Minibinder design against the crossover junction endodeoxyribonuclease RuvC

Target, RuvC from Candidatus Saccharibacteria: MRILGIAPGTGICGFGVIEVKQTGRAKMIDNGVIATPPHTPLSERLLDIYESMHEIIKLNKPDCVSIEKLFFTKNITTGISVAEARGVVLLVCKQHELPTFEYTPNEIKKTMTGYGSADKKQMQEMVKLHLDLASVPKPDDAADALAAAITHSLMHRF

Starting binder, 64 residues: MVFISYPPDDDGRPVVVYIRTKNGLEVYPYMTKETARKLIEKIDDPKVKRRWEVVYRYLLELER

This is the structural model for those sequences.
Amino acid sequence: MRILGIAPGTGICGFGVIEVKQTGRAKMIDNGVIATPPHTPLSERLLDIYESMHEIIKLNKPDCVSIEKLFFTKNITTGISVAEARGVVLLVCKQHELPTFEYTPNEIKKTMTGYGSADKKQMQEMVKLHLDLASVPKPDDAADALAAAITHSLMHRF
Amino acid sequence: MVFISYPPDDDGRPVVVYIRTKNGLEVYPYMTKETARKLIEKIDDPKVKRRWEVVYRYLLELER
């Protein structure tokens, strides 16, 4: 079972791919970011995300997609931009007929650490532990995408 | 478009850059900040150059 995790963002969209064995163990297959230049017009940024998502899916051939769910906290302008990026991700997943699952940041933190209020370091250490990595994933957006994928593997029995 | 991956392999996590140009999808394995900077100096297409500048910025962040 191959899970593609997505952490949608305005200038950065994180992605992570894990493989879950029949034993329930997860292994990292790929991890990285979709990035656009600063001050790029929105429509061009969305096209970059659209094209990148298609290539990432073709390269990794996931069975499903786990997406960090939008949660408005303190910056509404950032939240709107994230929602637009997330919409493009969902569209591409639908075009590839991929089942999609959504998890809030709090659900991800609670699943990964036992605490919905876990800090970023605690989350990243748990990602490292779950995937038996030599170091904490970088940047934060790439780590968040792996965390979304791991959350689905733990929340959804195959 | 440009995306950057760190696939797991025997060498740890080498940086791979996937970038679309007028020539199609180009893949650059084992990118470093030094190789990216040298490449940027040779790029004429401003849209491609801007995307490589984003790659360079991420390579700097990975080292910090």

The site centred on the target's strand from Met28 to Ala35, with Phe15 nearby. It also took in a target helix bearing Glu44, Asp48, Glu51, Ser52, Glu55, Ile56 and Leu59, and loops bearing Thr36, Pro37, Lys138 and Pro139. The starting binder's first strand paired with the target strand through backbone hydrogen bonds, while its second helix lay across the loops.

Nothing was tested at the bench, so all structures and changes in binding here are a model's predictions. Each trial was made on the best design so far, called the current lead.

1. Once p.Val27Ile was introduced, the binder was predicted to become neither tighter nor weaker. Binder position 27, in the third strand, made no lasting contact with the target as either valine or isoleucine, so the extra carbon apparently had nothing to engage. The starting design remained the current lead.

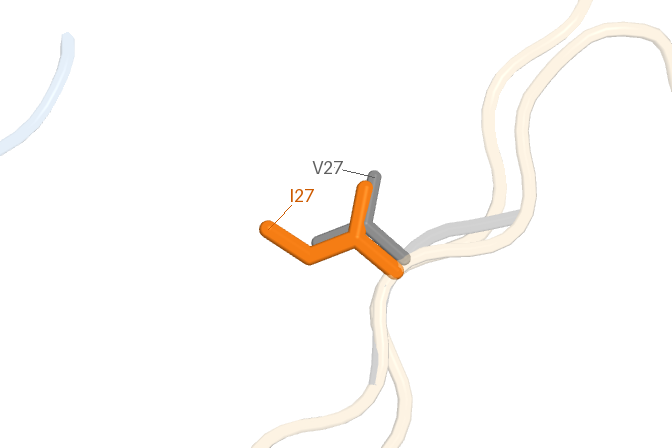
Close-up of p.Val27Ile, with the old side chain gray and the new one orange; target residues, blue in close-ups, are too distant to be drawn. Each close-up shows one of several predicted models, with close polar atoms joined by dashes; the text goes by what most predictions agree on, which may be fewer bonds.

2. With p.Ser5His applied, predicted binding to the target was greatly reduced. Binder Ser5, in the first strand, had only grazed target Phe15, Asp30, Asn31 and Gly32. With histidine there, the binder could not be placed reliably, leaving no new contacts to compare. A likely reading is that serine occupied a space too tight for an imidazole ring, which would have pushed the paired strands apart. Serine was retained.

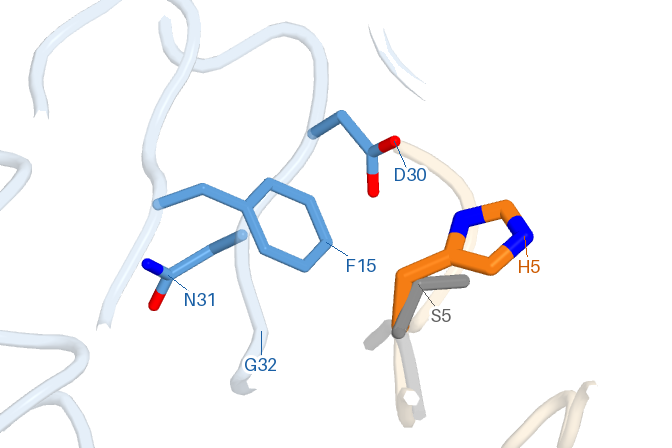
The p.Ser5His replacement with target Phe15, Asp30, Asn31 and Gly32.

3. The binder with p.Leu25Arg matched the current lead in predicted binding. Binder Leu25, in the third strand, had brushed target Glu55, whereas arginine packed against it and formed a salt bridge. Other contacts shifted both ways: binder Met1, for example, gained a backbone hydrogen bond to target Glu51 but stopped packing against target Asp48. Exposed salt bridges often return little more than the cost of shedding water, which may explain the lack of benefit. The replacement was not kept.

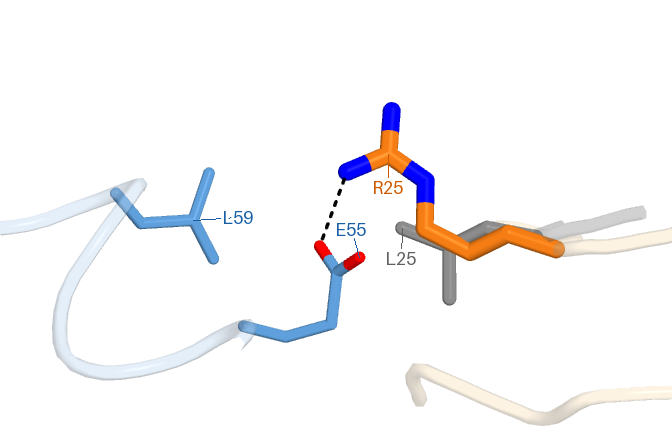
The p.Leu25Arg replacement with target Glu55 and Leu59.

4. The pair p.Val2Leu + p.Val54Ile could be called a predicted winner for binding the target. Binder position 2, in the first strand, kept its backbone hydrogen bond with target Ala35 but lost its packing there. Binder position 54, in the second helix, went from touching target Ala35 and Pro37 to touching Pro37 alone. Binder Arg20 gained a salt bridge with target Glu51, while contacts with target Glu44, Lys138 and Pro139 lapsed. These changes did not readily explain the gain, and this trial could not credit either replacement alone. Both entered the current lead.

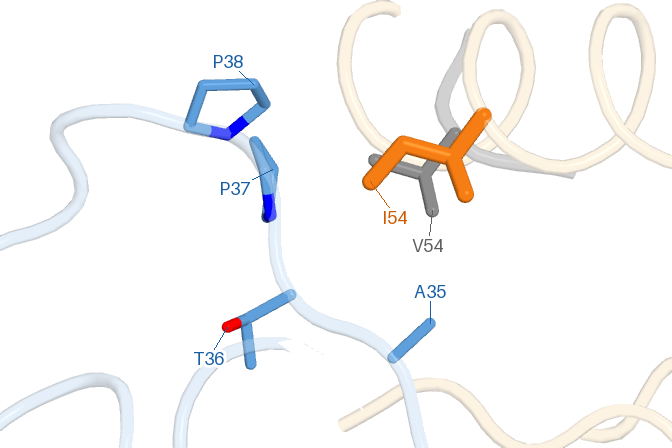
The p.Val54Ile replacement with target Ala35, Thr36, Pro37 and Pro38.

5. When p.Tyr6Phe was introduced into the current lead, computed binding held steady. Binder position 6, in the loop after the first strand, kept its backbone hydrogen bond with target Asn31 and its contact with target Gly32, and phenylalanine also reached target Pro139. The hydroxyl seemed dispensable, but removing it brought no advantage, and tyrosine stayed.

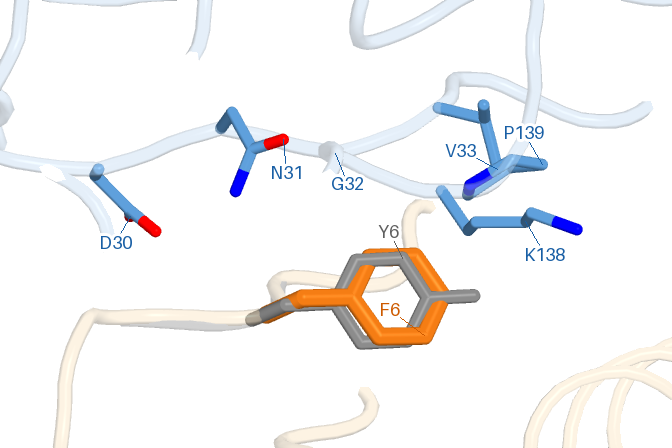
The p.Tyr6Phe replacement with target Asp30 to Val33, Lys138 and Pro139.

6. Once p.Arg51Tyr was introduced, the design became a tighter binder in the model. Binder Arg51, in the second helix, had rested on target Pro37 and formed a salt bridge with target Asp48. Tyrosine kept the proline contact and hydrogen-bonded to the aspartate instead. Aromatic rings stack well on proline, so tyrosine plausibly served both partners with a less flexible side chain. Elsewhere, binder Arg64 gained a backbone hydrogen bond to target Lys138, and binder Leu25 stopped packing against target Glu55. The replacement was carried forward.

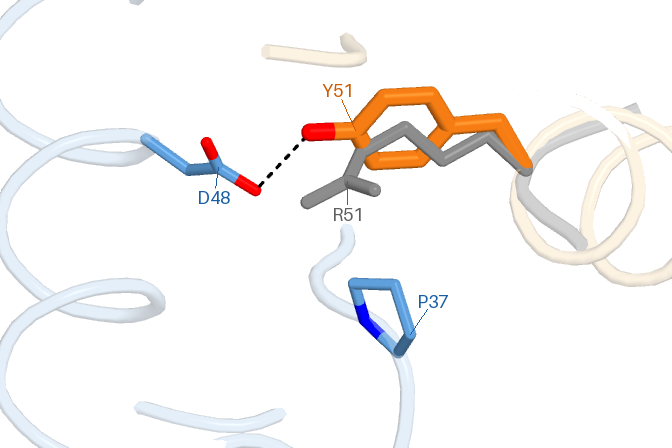
The p.Arg51Tyr replacement with target Pro37 and Asp48.

7. With p.Glu61Met applied, binding was predicted to be enhanced. Binder Glu61, late in the second helix, had no persistent partner on the target, but methionine lay against target Lys138 and Pro139. Its flexible, nonpolar side chain probably suited the proline ring and the hydrocarbon stem of the lysine. Binder Ile54 also picked up target Ala35, though some contacts were lost, including that of binder Tyr58 with target Pro139. This design became the current lead.

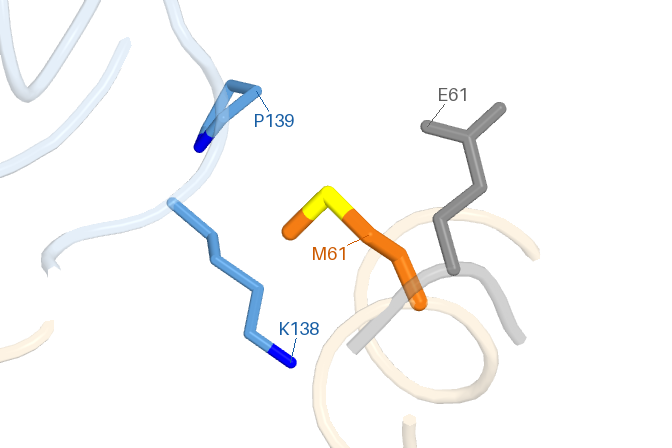
The p.Glu61Met replacement with target Lys138 and Pro139.

8. The binder with p.Ile4Leu + p.Tyr6Phe underperformed the current lead in predicted binding. The two positions kept their backbone hydrogen bonds, with target Val33 and Asn31 respectively. The leucine added packing against target Val33, and the phenylalanine against target Gly32, Val33 and Pro139. However, binder Pro7 lost target Asp30, binder Arg20 lost its salt bridge with target Glu51, and binder Met61 lost target Lys138. Since p.Tyr6Phe had been neutral in an earlier design, suspicion fell on the leucine, though the pair could not establish that. Neither was kept.

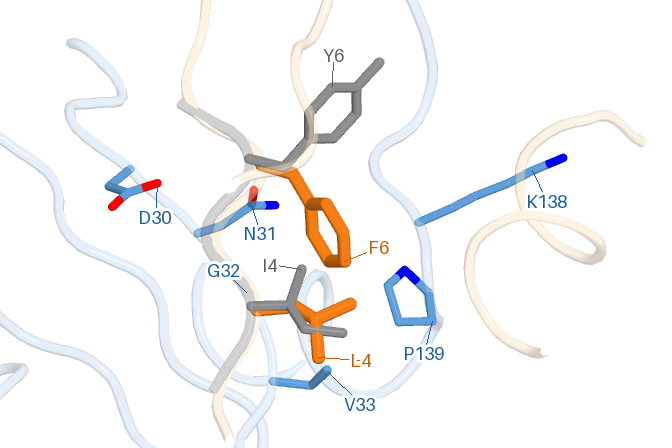
The p.Ile4Leu + p.Tyr6Phe replacements with target Asp30 to Val33, Lys138 and Pro139.

9. On its own, p.Ile4Leu could be called a predicted loser for binding the target. Binder position 4, in the first strand, kept its backbone hydrogen bond with target Val33, and the only loss was the contact of binder Ile54 with target Ala35. Isoleucine branches at the beta carbon and favors strand geometry more than leucine does, so it may have held the paired strand in better shape. Isoleucine stayed.

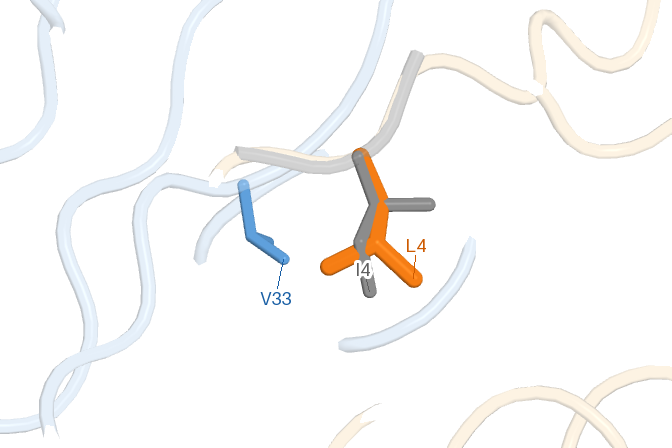
The p.Ile4Leu replacement with target Val33.

10. When p.Arg64Gln was introduced into the current lead, modelled binding stayed about level. The binder's last residue hydrogen-bonded to target Lys138 through its backbone, which glutamine could do just as arginine had. Binder Arg50 gained a hydrogen bond to the backbone of target Pro38, without evident benefit. The current lead was unchanged.

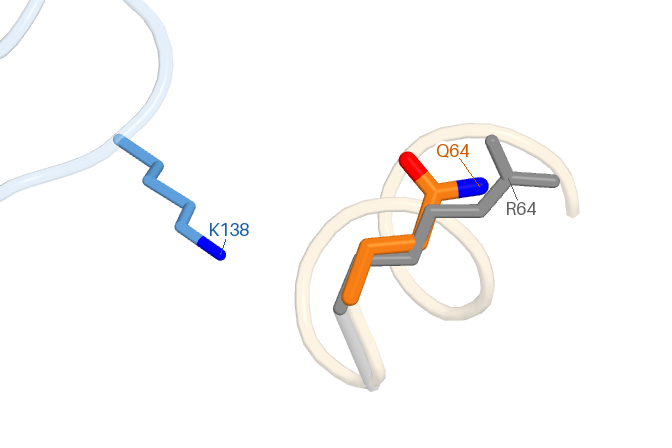
The p.Arg64Gln replacement with target Lys138.

11. Once p.Tyr6Phe + p.Pro8Glu was introduced, the binder was predicted to become weaker. The phenylalanine kept the backbone bond with target Asn31 and added target Gly32 and Pro139. In the same binder loop, Pro8 had rested on target Met28, whereas glutamate moved to target Leu133 and Ala134 and hydrogen-bonded to the latter's backbone. The contacts with target Asp30, Glu51 and Lys138 lost in trial 8 were lost again. Removing proline may have loosened the loop, but its effect was not isolated. Both replacements were dropped.

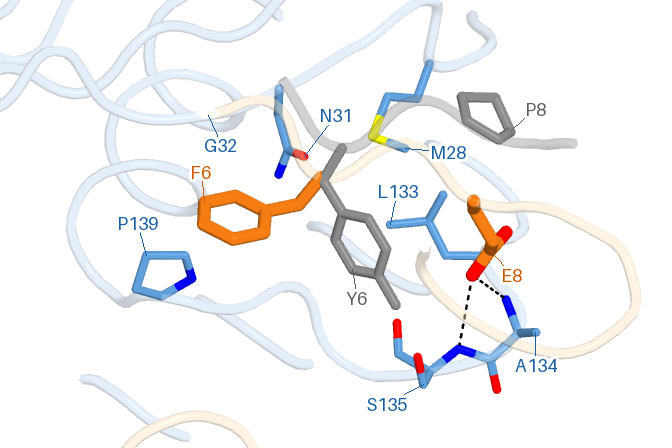
The p.Tyr6Phe + p.Pro8Glu replacements with target Met28, Asn31, Gly32, Leu133 to Ser135 and Pro139.

12. With p.Arg13Pro applied, expected binding was reduced. Binder Arg13, a loop residue, had only skimmed target Met28 and Asn31, and proline made no sustained contact. Binder Tyr6 gained a backbone hydrogen bond to target Asn31, so the contacts explained little of the decline. Proline restricts the backbone and lacks an amide hydrogen, either of which might have disturbed the loop. Arginine was retained.

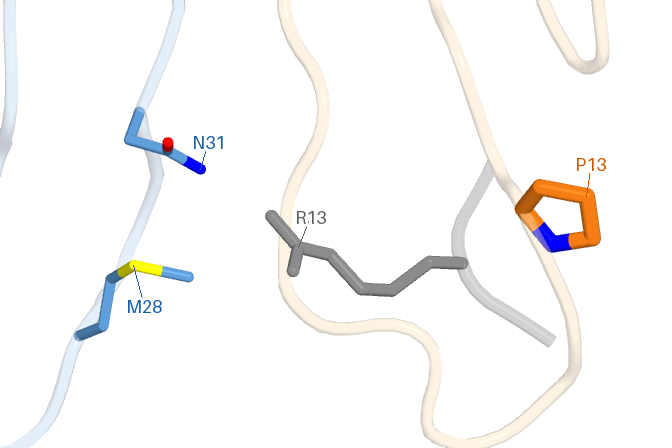
The p.Arg13Pro replacement with target Met28 and Asn31.

13. The binder with p.Ile54Val, which restored the starting residue, fell short of the current lead in predicted binding. Binder Ile54 by now touched target Ala35, Thr36 and Pro37, while valine reached only Pro37. New contacts from binder Arg50 and Tyr51 did not compensate. This isolated position 54 and suggested that isoleucine had contributed to the gain in trial 4. Its extra carbon perhaps filled the space better, although the contacts in that earlier trial had not shown this. Isoleucine stayed.

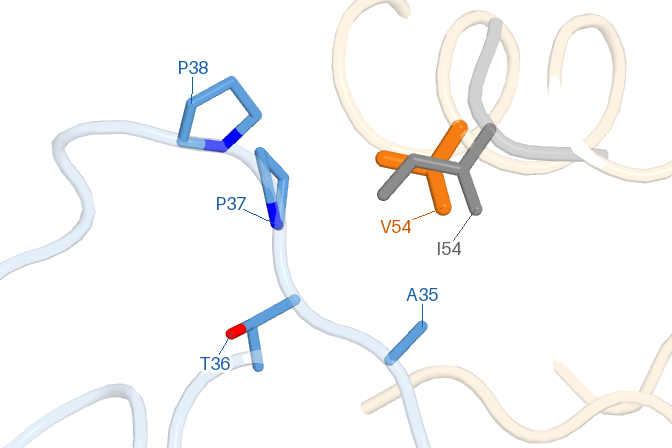
The p.Ile54Val replacement with target Ala35, Thr36, Pro37 and Pro38.

14. On the prediction, p.Pro8Phe counted as a loser for binding the target. Binder Pro8 had packed against target Met28, which the larger phenylalanine scarcely reached. Binder Pro7 also lost target Asp30, and binder Ile54 lost target Ala35, though binder Arg50 gained a hydrogen bond to target Pro38. Together with trial 11, this suggested that proline's compact, rigid ring set the loop against the target. The replacement was discarded.

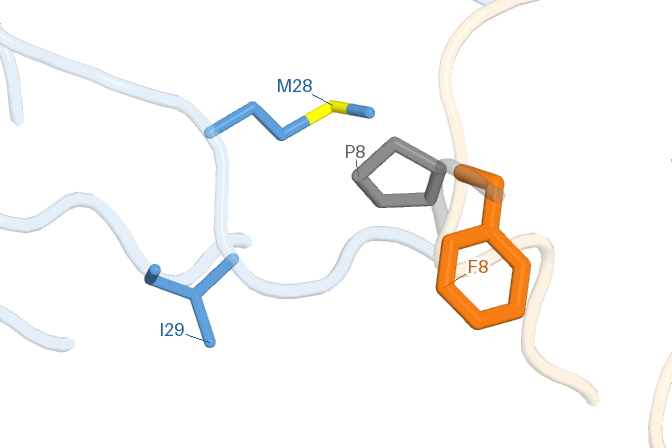
The p.Pro8Phe replacement with target Met28 and Ile29.

15. When p.Met1Val was introduced into the current lead, predicted binding declined sharply. Binder Met1, at the start of the first strand, had stretched along target Asp48, Glu51, Ser52 and Glu55. Valine kept the backbone hydrogen bond to target Asp48 but packed only against target Glu51 and Ser52, and binder Arg20 lost its salt bridge with target Glu51. The short, branched side chain apparently could not span successive turns of the target helix. Methionine was retained.

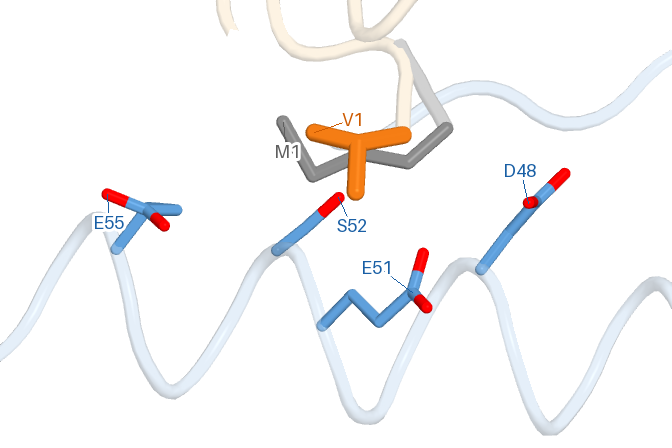
The p.Met1Val replacement with target Asp48, Glu51, Ser52 and Glu55.

16. Once p.Leu25Ala + p.Arg64Ala was introduced, modelled binding became neither tighter nor weaker. Binder position 25 gave up its glancing contact with target Glu55, while binder position 64 kept its backbone hydrogen bond to target Lys138. Binder Met1 lost its hydrogen bond to target Asp48, and binder Pro7 its contact with target Asp30, at no clear cost. As in trials 3 and 10, neither replaced side chain seemed important. The pair was not adopted.

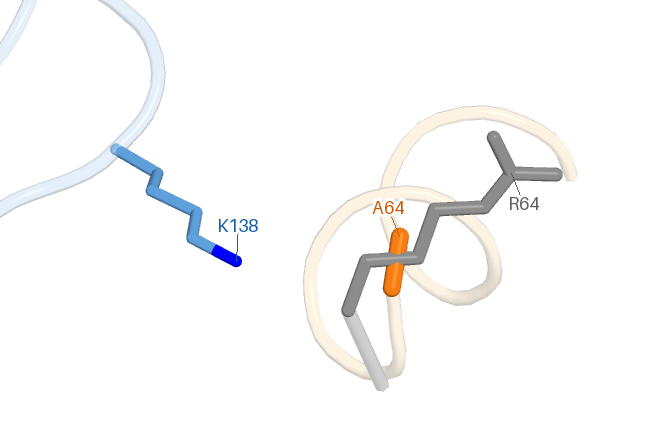
The p.Arg64Ala replacement with target Lys138.

The best design overall came from trial 7 and carried p.Val2Leu + p.Arg51Tyr + p.Val54Ile + p.Glu61Met. It was predicted to bind far better than the starting design, with a confidently modelled interface.

Final binder: MLFISYPPDDDGRPVVVYIRTKNGLEVYPYMTKETARKLIEKIDDPKVKRYWEIVYRYLLMLER

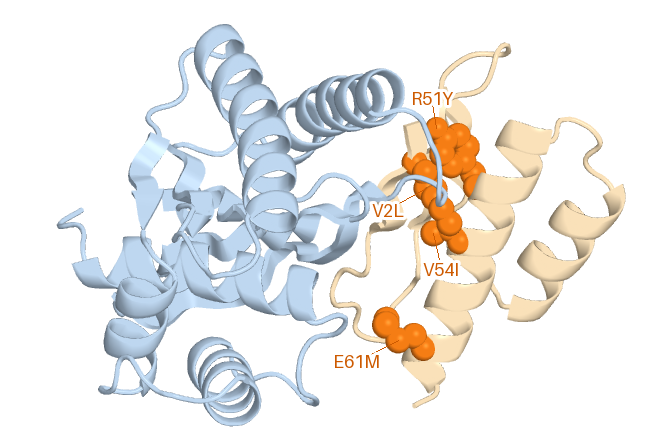
The whole final complex, with the target pale blue, the binder pale orange and side chains that differ from the start as orange spheres.

The predictions favored a binder that paired its backbone at positions 2, 4 and 6 with target Ala35, Val33 and Asn31. Along that stretch of the binder, they preferred long methionine at 1, beta-branched isoleucine at 4 and small serine at 5, followed by proline at 8 against target Met28. Binder Phe3 sat among target Phe15, Ile34, Ile56 and Leu59, and binder Arg20 bridged to target Glu51 and Glu55, though neither was varied.

On the binder's second helix, the predictions favored tyrosine at 51 for target Pro37 and Asp48, isoleucine at 54 for target Ala35 to Pro37, and methionine at 61 for target Lys138 and Pro139. Binder positions 25, 27 and 64 tolerated the replacements tried. The changes most strongly disfavored in the binder were bulky histidine at 5 and short valine at 1, followed by leucine at 4, valine at 54, loss of proline at 8 and introduction of proline at 13.